# Minibinder interface with the Pasteurellaceae mannitol repressor

The target is the mannitol repressor protein from Pasteurellaceae.

Target sequence: MLQQDQVIEKLSEIATVRGFLAFSTQQISEHIEQLIQRVFRKEDFALKSVVDSLFEHQGPLAELPVRLKLLLGLGVISANTYEDVNAFFQFKLALSDEVEEPTFSSPPVIYFVQQLHCVDLISIPQFSEMKLLNNKDSMQFQMQQIRLEKIIKSSLILGVSEILRSLDVESPI

Starting binder: DEIEELKKLIKILKRQMRFLIEIIEELEEKLAELEESGSNSDENDEEIKKIKKVIELLIDKLVVKQVWARPIARMIEELEEQ

Predicted starting complex, target first:
């Protein structure tokens, strides 16, 4: 499992939205698995053996939505974290049906980011001050899109870092 | 205000309790399947014991949340009467 600064560096190197989501959701899934193991390790060694068999690939609790419901129900993660993780996985699934390759400034990506609790686009001055430009062929529009892509990607990297931090609980329950 | 914070806490507890109940129900369905087919299998008996232990833990956590939800609801009622 990668350290948080290593995750940030790898996310920075990923050029595509699909690649970003694939890596982000992989990291989130790995942290969720480790968190579940910590939750049940504290309770009882015999119970840990039972939980491991239930959470294995084909066990009744193996599915990510069930894992998230359990963590929220136990109070180990917040509702915001629960919803943000679901949003990431749902958006990854939604993009698998798309023909077009999105950029980080594409309206679906911006809308996705605006739904997240771990990101606050409105508080970023460069985002709040952007003007609506009608001419998509203009140099002003192209320069604005480049700046927006950087803002969105940077915000997502910080958002993923916030999610992973909230999943890195040492003494859950 | 204080009343709004207590109302947020009650909503959080109710959502947490609902999700625990859903998971307990899914595990109870798995138990029923194993008990119908597993009267002839030692593997099923061991899995039944495992699932029952997890259900007991989840019920314990659910009961704790129910115990805290009751006095919070009373506090909201008392504050609204003032």

Every structure and binding outcome here is a computed prediction, and nothing has been measured.

## Charged contacts and the target's P60 loop

The first mutant combines binder mutations R15H and V54I, and its predicted affinity for the target decreases. In the starting design, R15 on helix 1 rests on target L72 and forms a salt bridge with target E83, while V54 on helix 2 touches target V50 and L54. The mutant has no reliable pose. Histidine is shorter and mostly uncharged, and isoleucine needs more room, so either could be responsible.

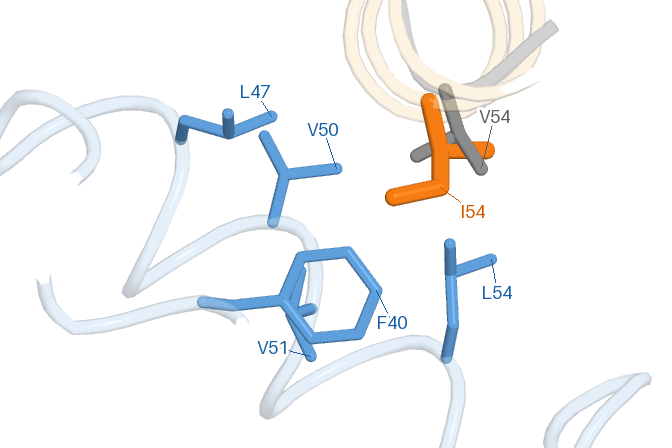
V54I near target F40, L47, V50, V51 and L54, with the old side chain gray, the new one orange and the target's residues blue. These views use one predicted model apiece and draw its polar contacts as dashes; some don't hold up in repeat predictions, and the text doesn't count them.

With K30Y on helix 1, binding rises sharply, per model. The lysine has no lasting contact, whereas the tyrosine lies against P60 in a target loop. Aromatic rings stack well on proline, which probably extends the buried surface. This mutant becomes the running best.

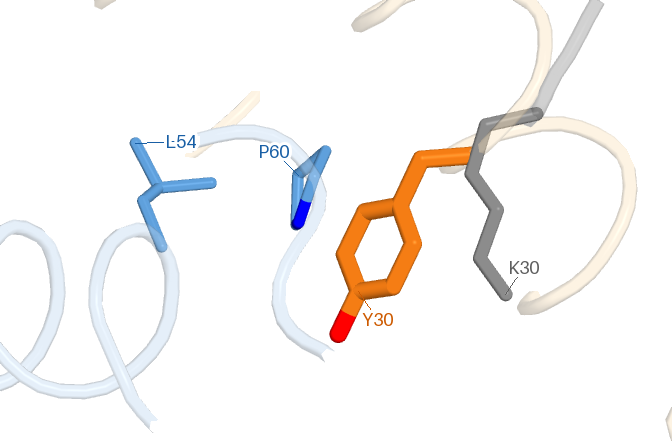
K30Y with target L54 and P60.

Following R15F, the target is expected to be bound less well than by the running best. Phenylalanine keeps neither the contact with target L72 nor the salt bridge with target E83, and binder I23 also loses target V66. The site seems to call for arginine's reach and charge, so R15 stays.

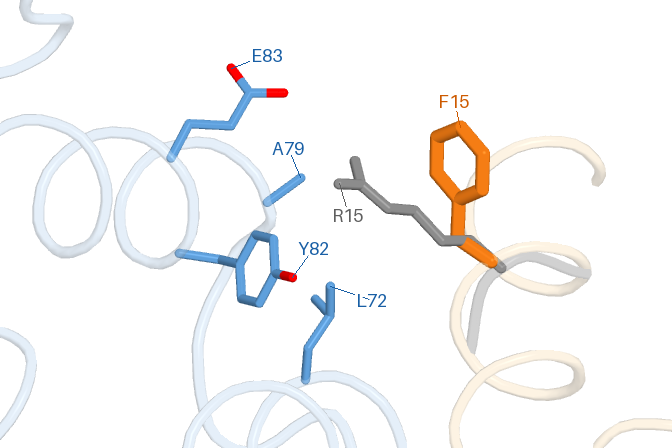
R15F with target L72, A79, Y82 and E83.

The predicted affinity of the K61E mutant decreases. On helix 2, K61 pairs with target E43 and leans on target L74. Glutamate keeps only the leucine contact and puts a negative charge near E43, so repulsion is a plausible cause. The mutation is dropped.

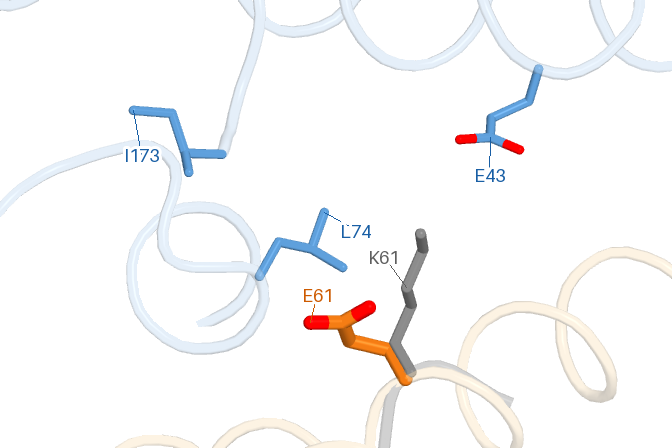
K61E with target E43, L74 and I173.

## Helix 2 and the target's F40 patch

With E46Q and W68R together, binding rises, per model. Neither helix 2 position holds a steady contact before or after, so contacts do not explain the gain. The pair makes the binder more positive and removes a large hydrophobic side chain, but the two effects cannot be separated. Both mutations join the running best.

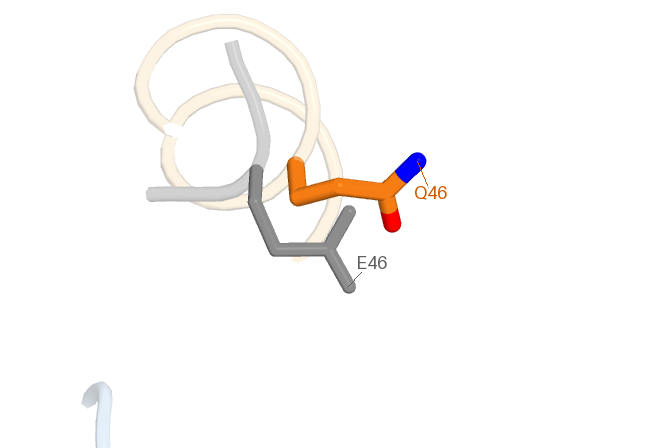
E46Q, with no target residue close enough to draw.

Following L57F, the target is expected to be bound better than by the running best. The leucine sits against target F40 and E43. Phenylalanine keeps both and also reaches target I173, while binder L27 picks up target P60. The larger ring likely fills this partly hydrophobic patch more fully, and it is carried forward.

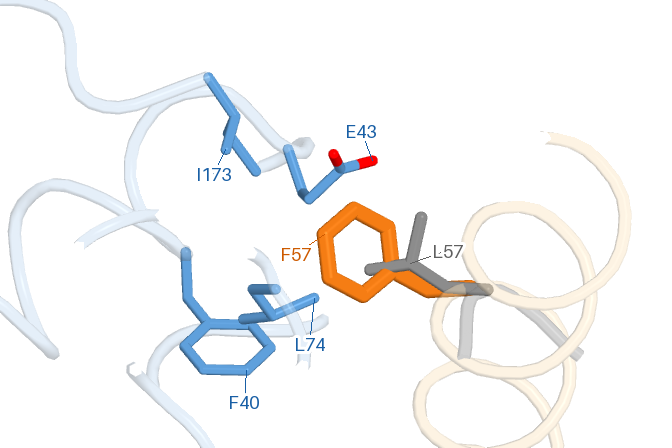
L57F with target F40, E43, L74 and I173.

## Around target residues L70 to G75

The I12E mutant's predicted affinity is essentially maintained. The isoleucine on helix 1 has no regular partner, and glutamate only grazes target L72 and A79. Elsewhere, binder Q16 gains target L72 and binder K65 gains a hydrogen bond to the backbone of target G73. Binder R15 loses target Y82, and binder K50 loses its hydrogen bond to target S49. These shifts may cancel out, and the running best is unchanged.

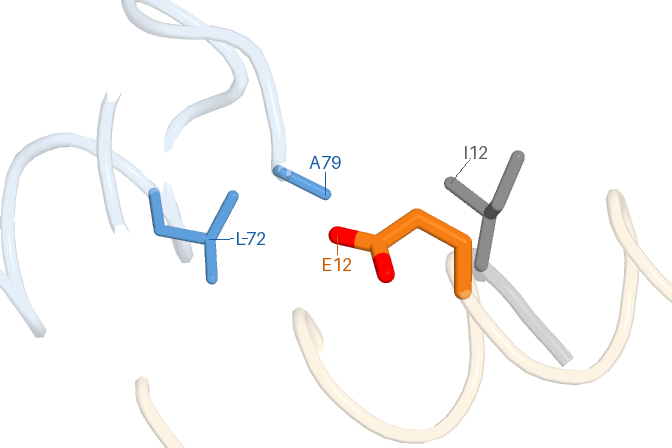
I12E with target L72 and A79.

With Q16R, binding drops, per model. The glutamine on helix 1 lies over target G73, and arginine keeps that contact while adding target G75. The contacts offer no clear reason for the loss, and this mutant is set aside.

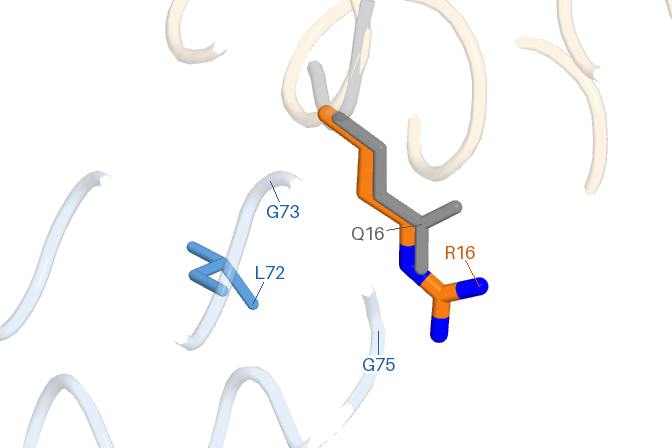
Q16R with target L72, G73 and G75.

Following L58R, the target is expected to be bound far less well than by the running best. The leucine on helix 2 only brushes target L70 and L74, yet with arginine the binder adopts a different pose, where position 58 has no steady contact. A long, charged side chain is probably hard to accommodate beside those leucines. L58 is retained.

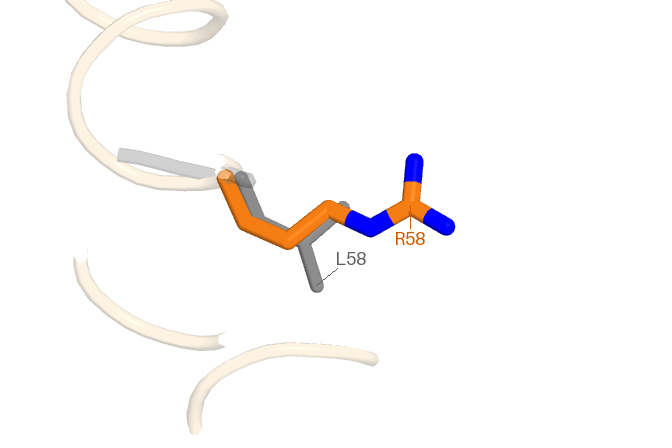
L58R, with the old binder laid onto the new pose and no target residue close enough to draw.

The predicted affinity of the I23T mutant decreases. Both side chains touch target L70 from helix 1, but threonine is smaller and carries a hydroxyl group. It likely buries less nonpolar surface against the leucine, so I23 stays.

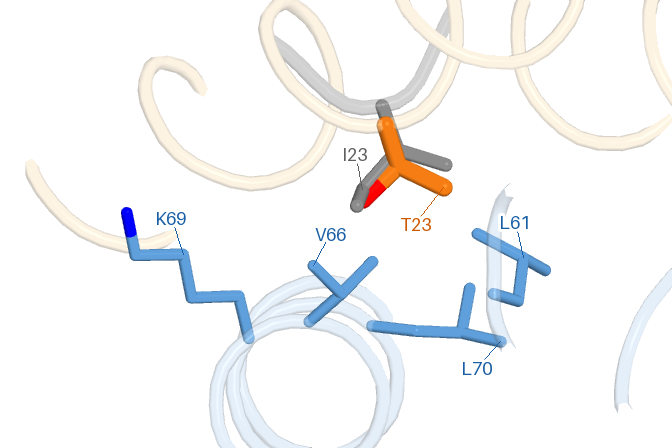
I23T with target L61, V66, K69 and L70.

With Q16N, I23M, K61F and K65L combined, binding drops steeply, per model. In the running best, Q16 touches target G73, I23 touches target L70, and both lysines rest on target L74. The mutant yields no dependable pose. It reshapes several neighboring contacts and removes two positive charges at once, so no single mutation can be blamed. None is kept.

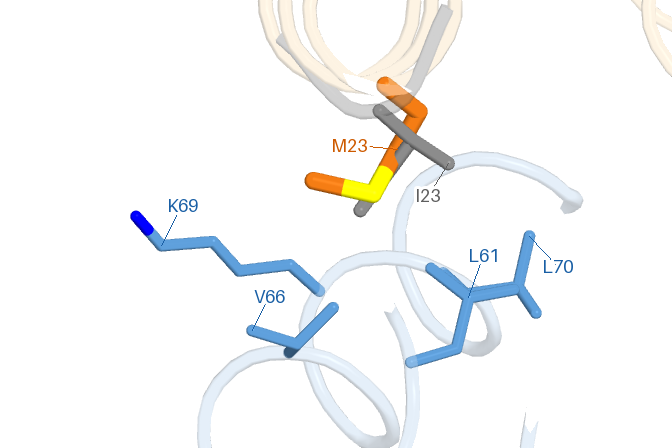
I23M with target L61, V66, K69 and L70, the mutant laid onto the earlier design's pose.

Following Q16F, the target is expected to be bound much less well than by the running best. Glutamine's contact with target G73 gives way to a complex that cannot be modeled with confidence. Glycine leaves the target's backbone exposed, and a rigid ring may fit there less easily than a flexible polar side chain. The mutation is discarded.

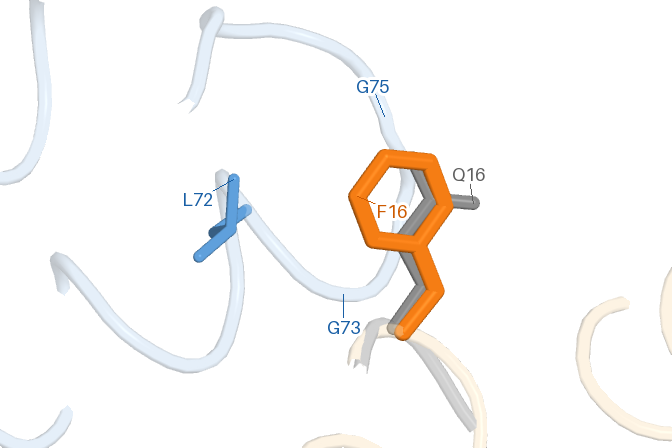
Q16F with target L72, G73 and G75.

The L58V mutant's predicted affinity is about the same. Valine gives up the faint contacts with target L70 and L74. Binder E47 gains a hydrogen bond to target S53, and binder L27 loses target P60. Taken with L58R, this suggests that position 58 can shrink but tolerates a bulky charge poorly. The running best keeps leucine.

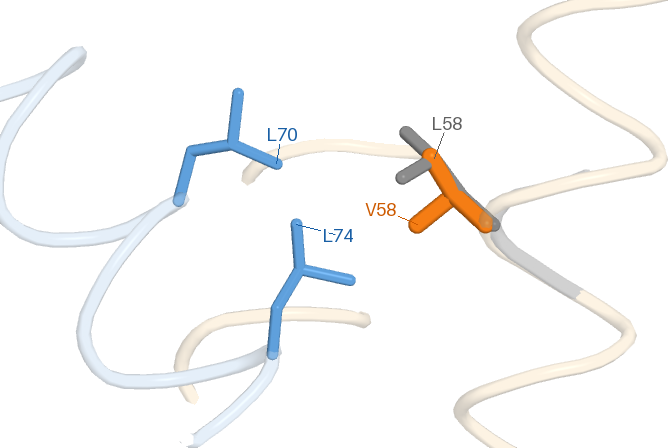
L58V with target L70 and L74.

## The length of helix 1 and the target's L74

With I12E, Q16R, E26I and E47N together, binding rises, per model. E12 again skims target L72 and A79, and R16 now covers target L72 as well as G73. On helix 1, I26 meets target P60 and V66, where glutamate had no stable contact. On helix 2, position 47 trades a light touch on target S53 for one on target V50. Binder K65 gains the hydrogen bond to the target G73 backbone, while binder L27 loses target P60.

The new hydrophobic contact at position 26 is a plausible contributor, but it is never tested alone. Since I12E by itself is neutral and Q16R by itself is unfavorable, the gain can only be assigned to the set. All four enter the running best.

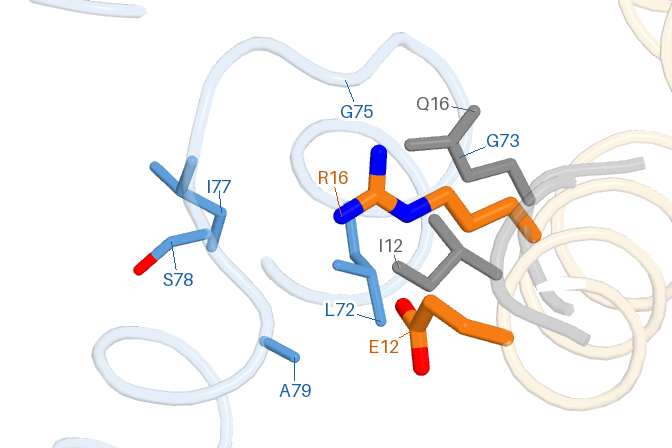
Q16R and I12E with target L72, G73, G75, I77, S78 and A79.

Following K61R, the target is expected to be bound about as well as by the running best. By this stage K61 touches target L74 without a salt bridge, and arginine does the same. The swap preserves both the charge and the long side chain, and is not adopted.

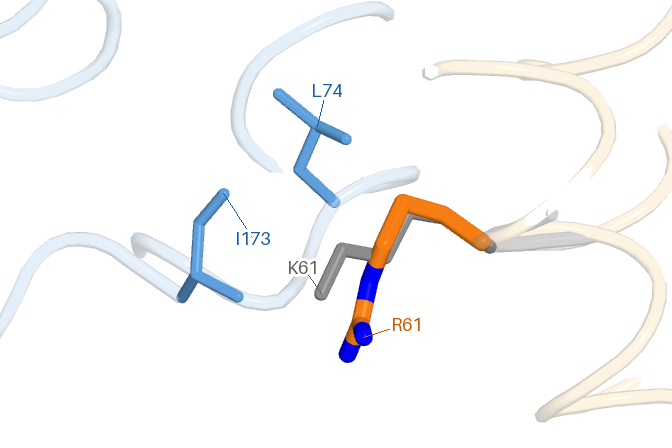
K61R with target L74 and I173.

The K61G mutant's predicted affinity is also maintained. Glycine loses the contact with target L74, but binder L58 takes it up and binder F57 gains target I173. Neighbors appear able to compensate, which suggests that K61E suffers more from adding a negative charge than from losing the lysine. K61 remains.

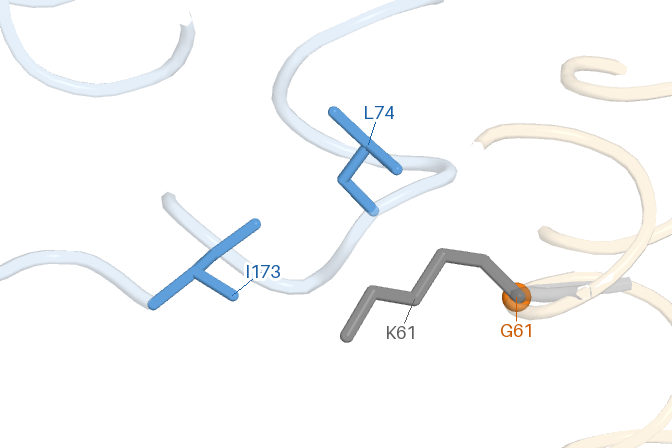
K61G with target L74 and I173.

With Q66K, binding holds steady, per model. Neither side chain engages the target consistently from this helix 2 position, and the extra charge brings no evident benefit. The running best is unchanged.

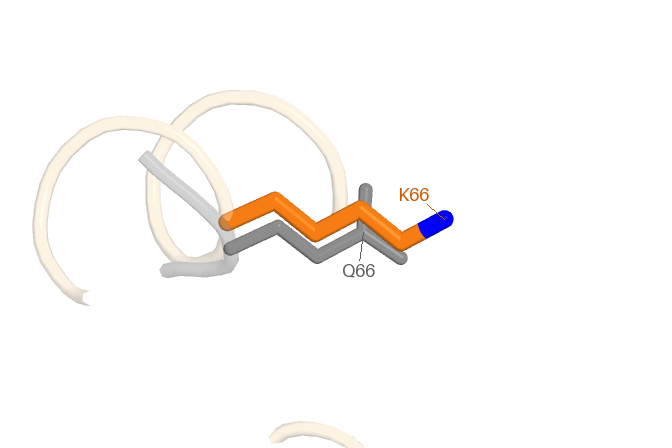
Q66K, with no target residue close enough to draw.

## The complete interface

The best design overall carries I12E, Q16R, E26I, K30Y, E46Q, E47N, L57F and W68R. It is predicted to bind far better than the starting design, with a confidently modeled interface.

Final binder: DEIEELKKLIKELKRRMRFLIEIIEILEEYLAELEESGSNSDENDQNIKKIKKVIEFLIDKLVVKQVRARPIARMIEELEEQ

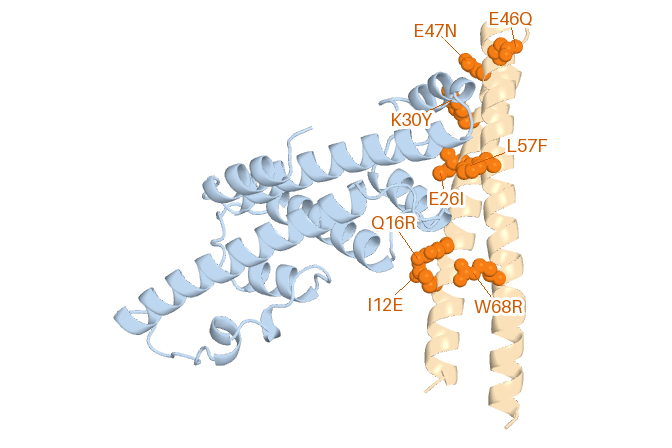
The whole final complex, with the target pale blue, the binder pale orange and side chains that differ from the start as orange spheres.

The predictions favor a hydrophobic stripe along binder helix 1. F19 covers target K69, L72 and Y82, and L20 covers target G73 and L74, although neither is varied here. I23, I26, L27 and Y30 spread over the surface formed by target L54, P60, L61, V66 and L70. The aromatic ring at position 30 gives the largest predicted gain from a single mutation. On helix 2, phenylalanine is favored over leucine at position 57, where it finally sits against target E43 and L74.

Polar contacts flank this core. Binder R15 pairs with target E83, and binder E22 with target K69. Binder K50 hydrogen-bonds to target S49, and binder K65 to the backbone of target G73. Position 16 appears to suit a flexible polar side chain, with arginine favored only alongside other mutations. Positions 12 and 66 accept the charges tried, position 58 accepts valine, and position 61 accepts lysine, arginine or glycine.

The predictions argue against phenylalanine at position 15 or 16, a small polar residue at 23, arginine at 58, and a negative charge at 61 near target E43.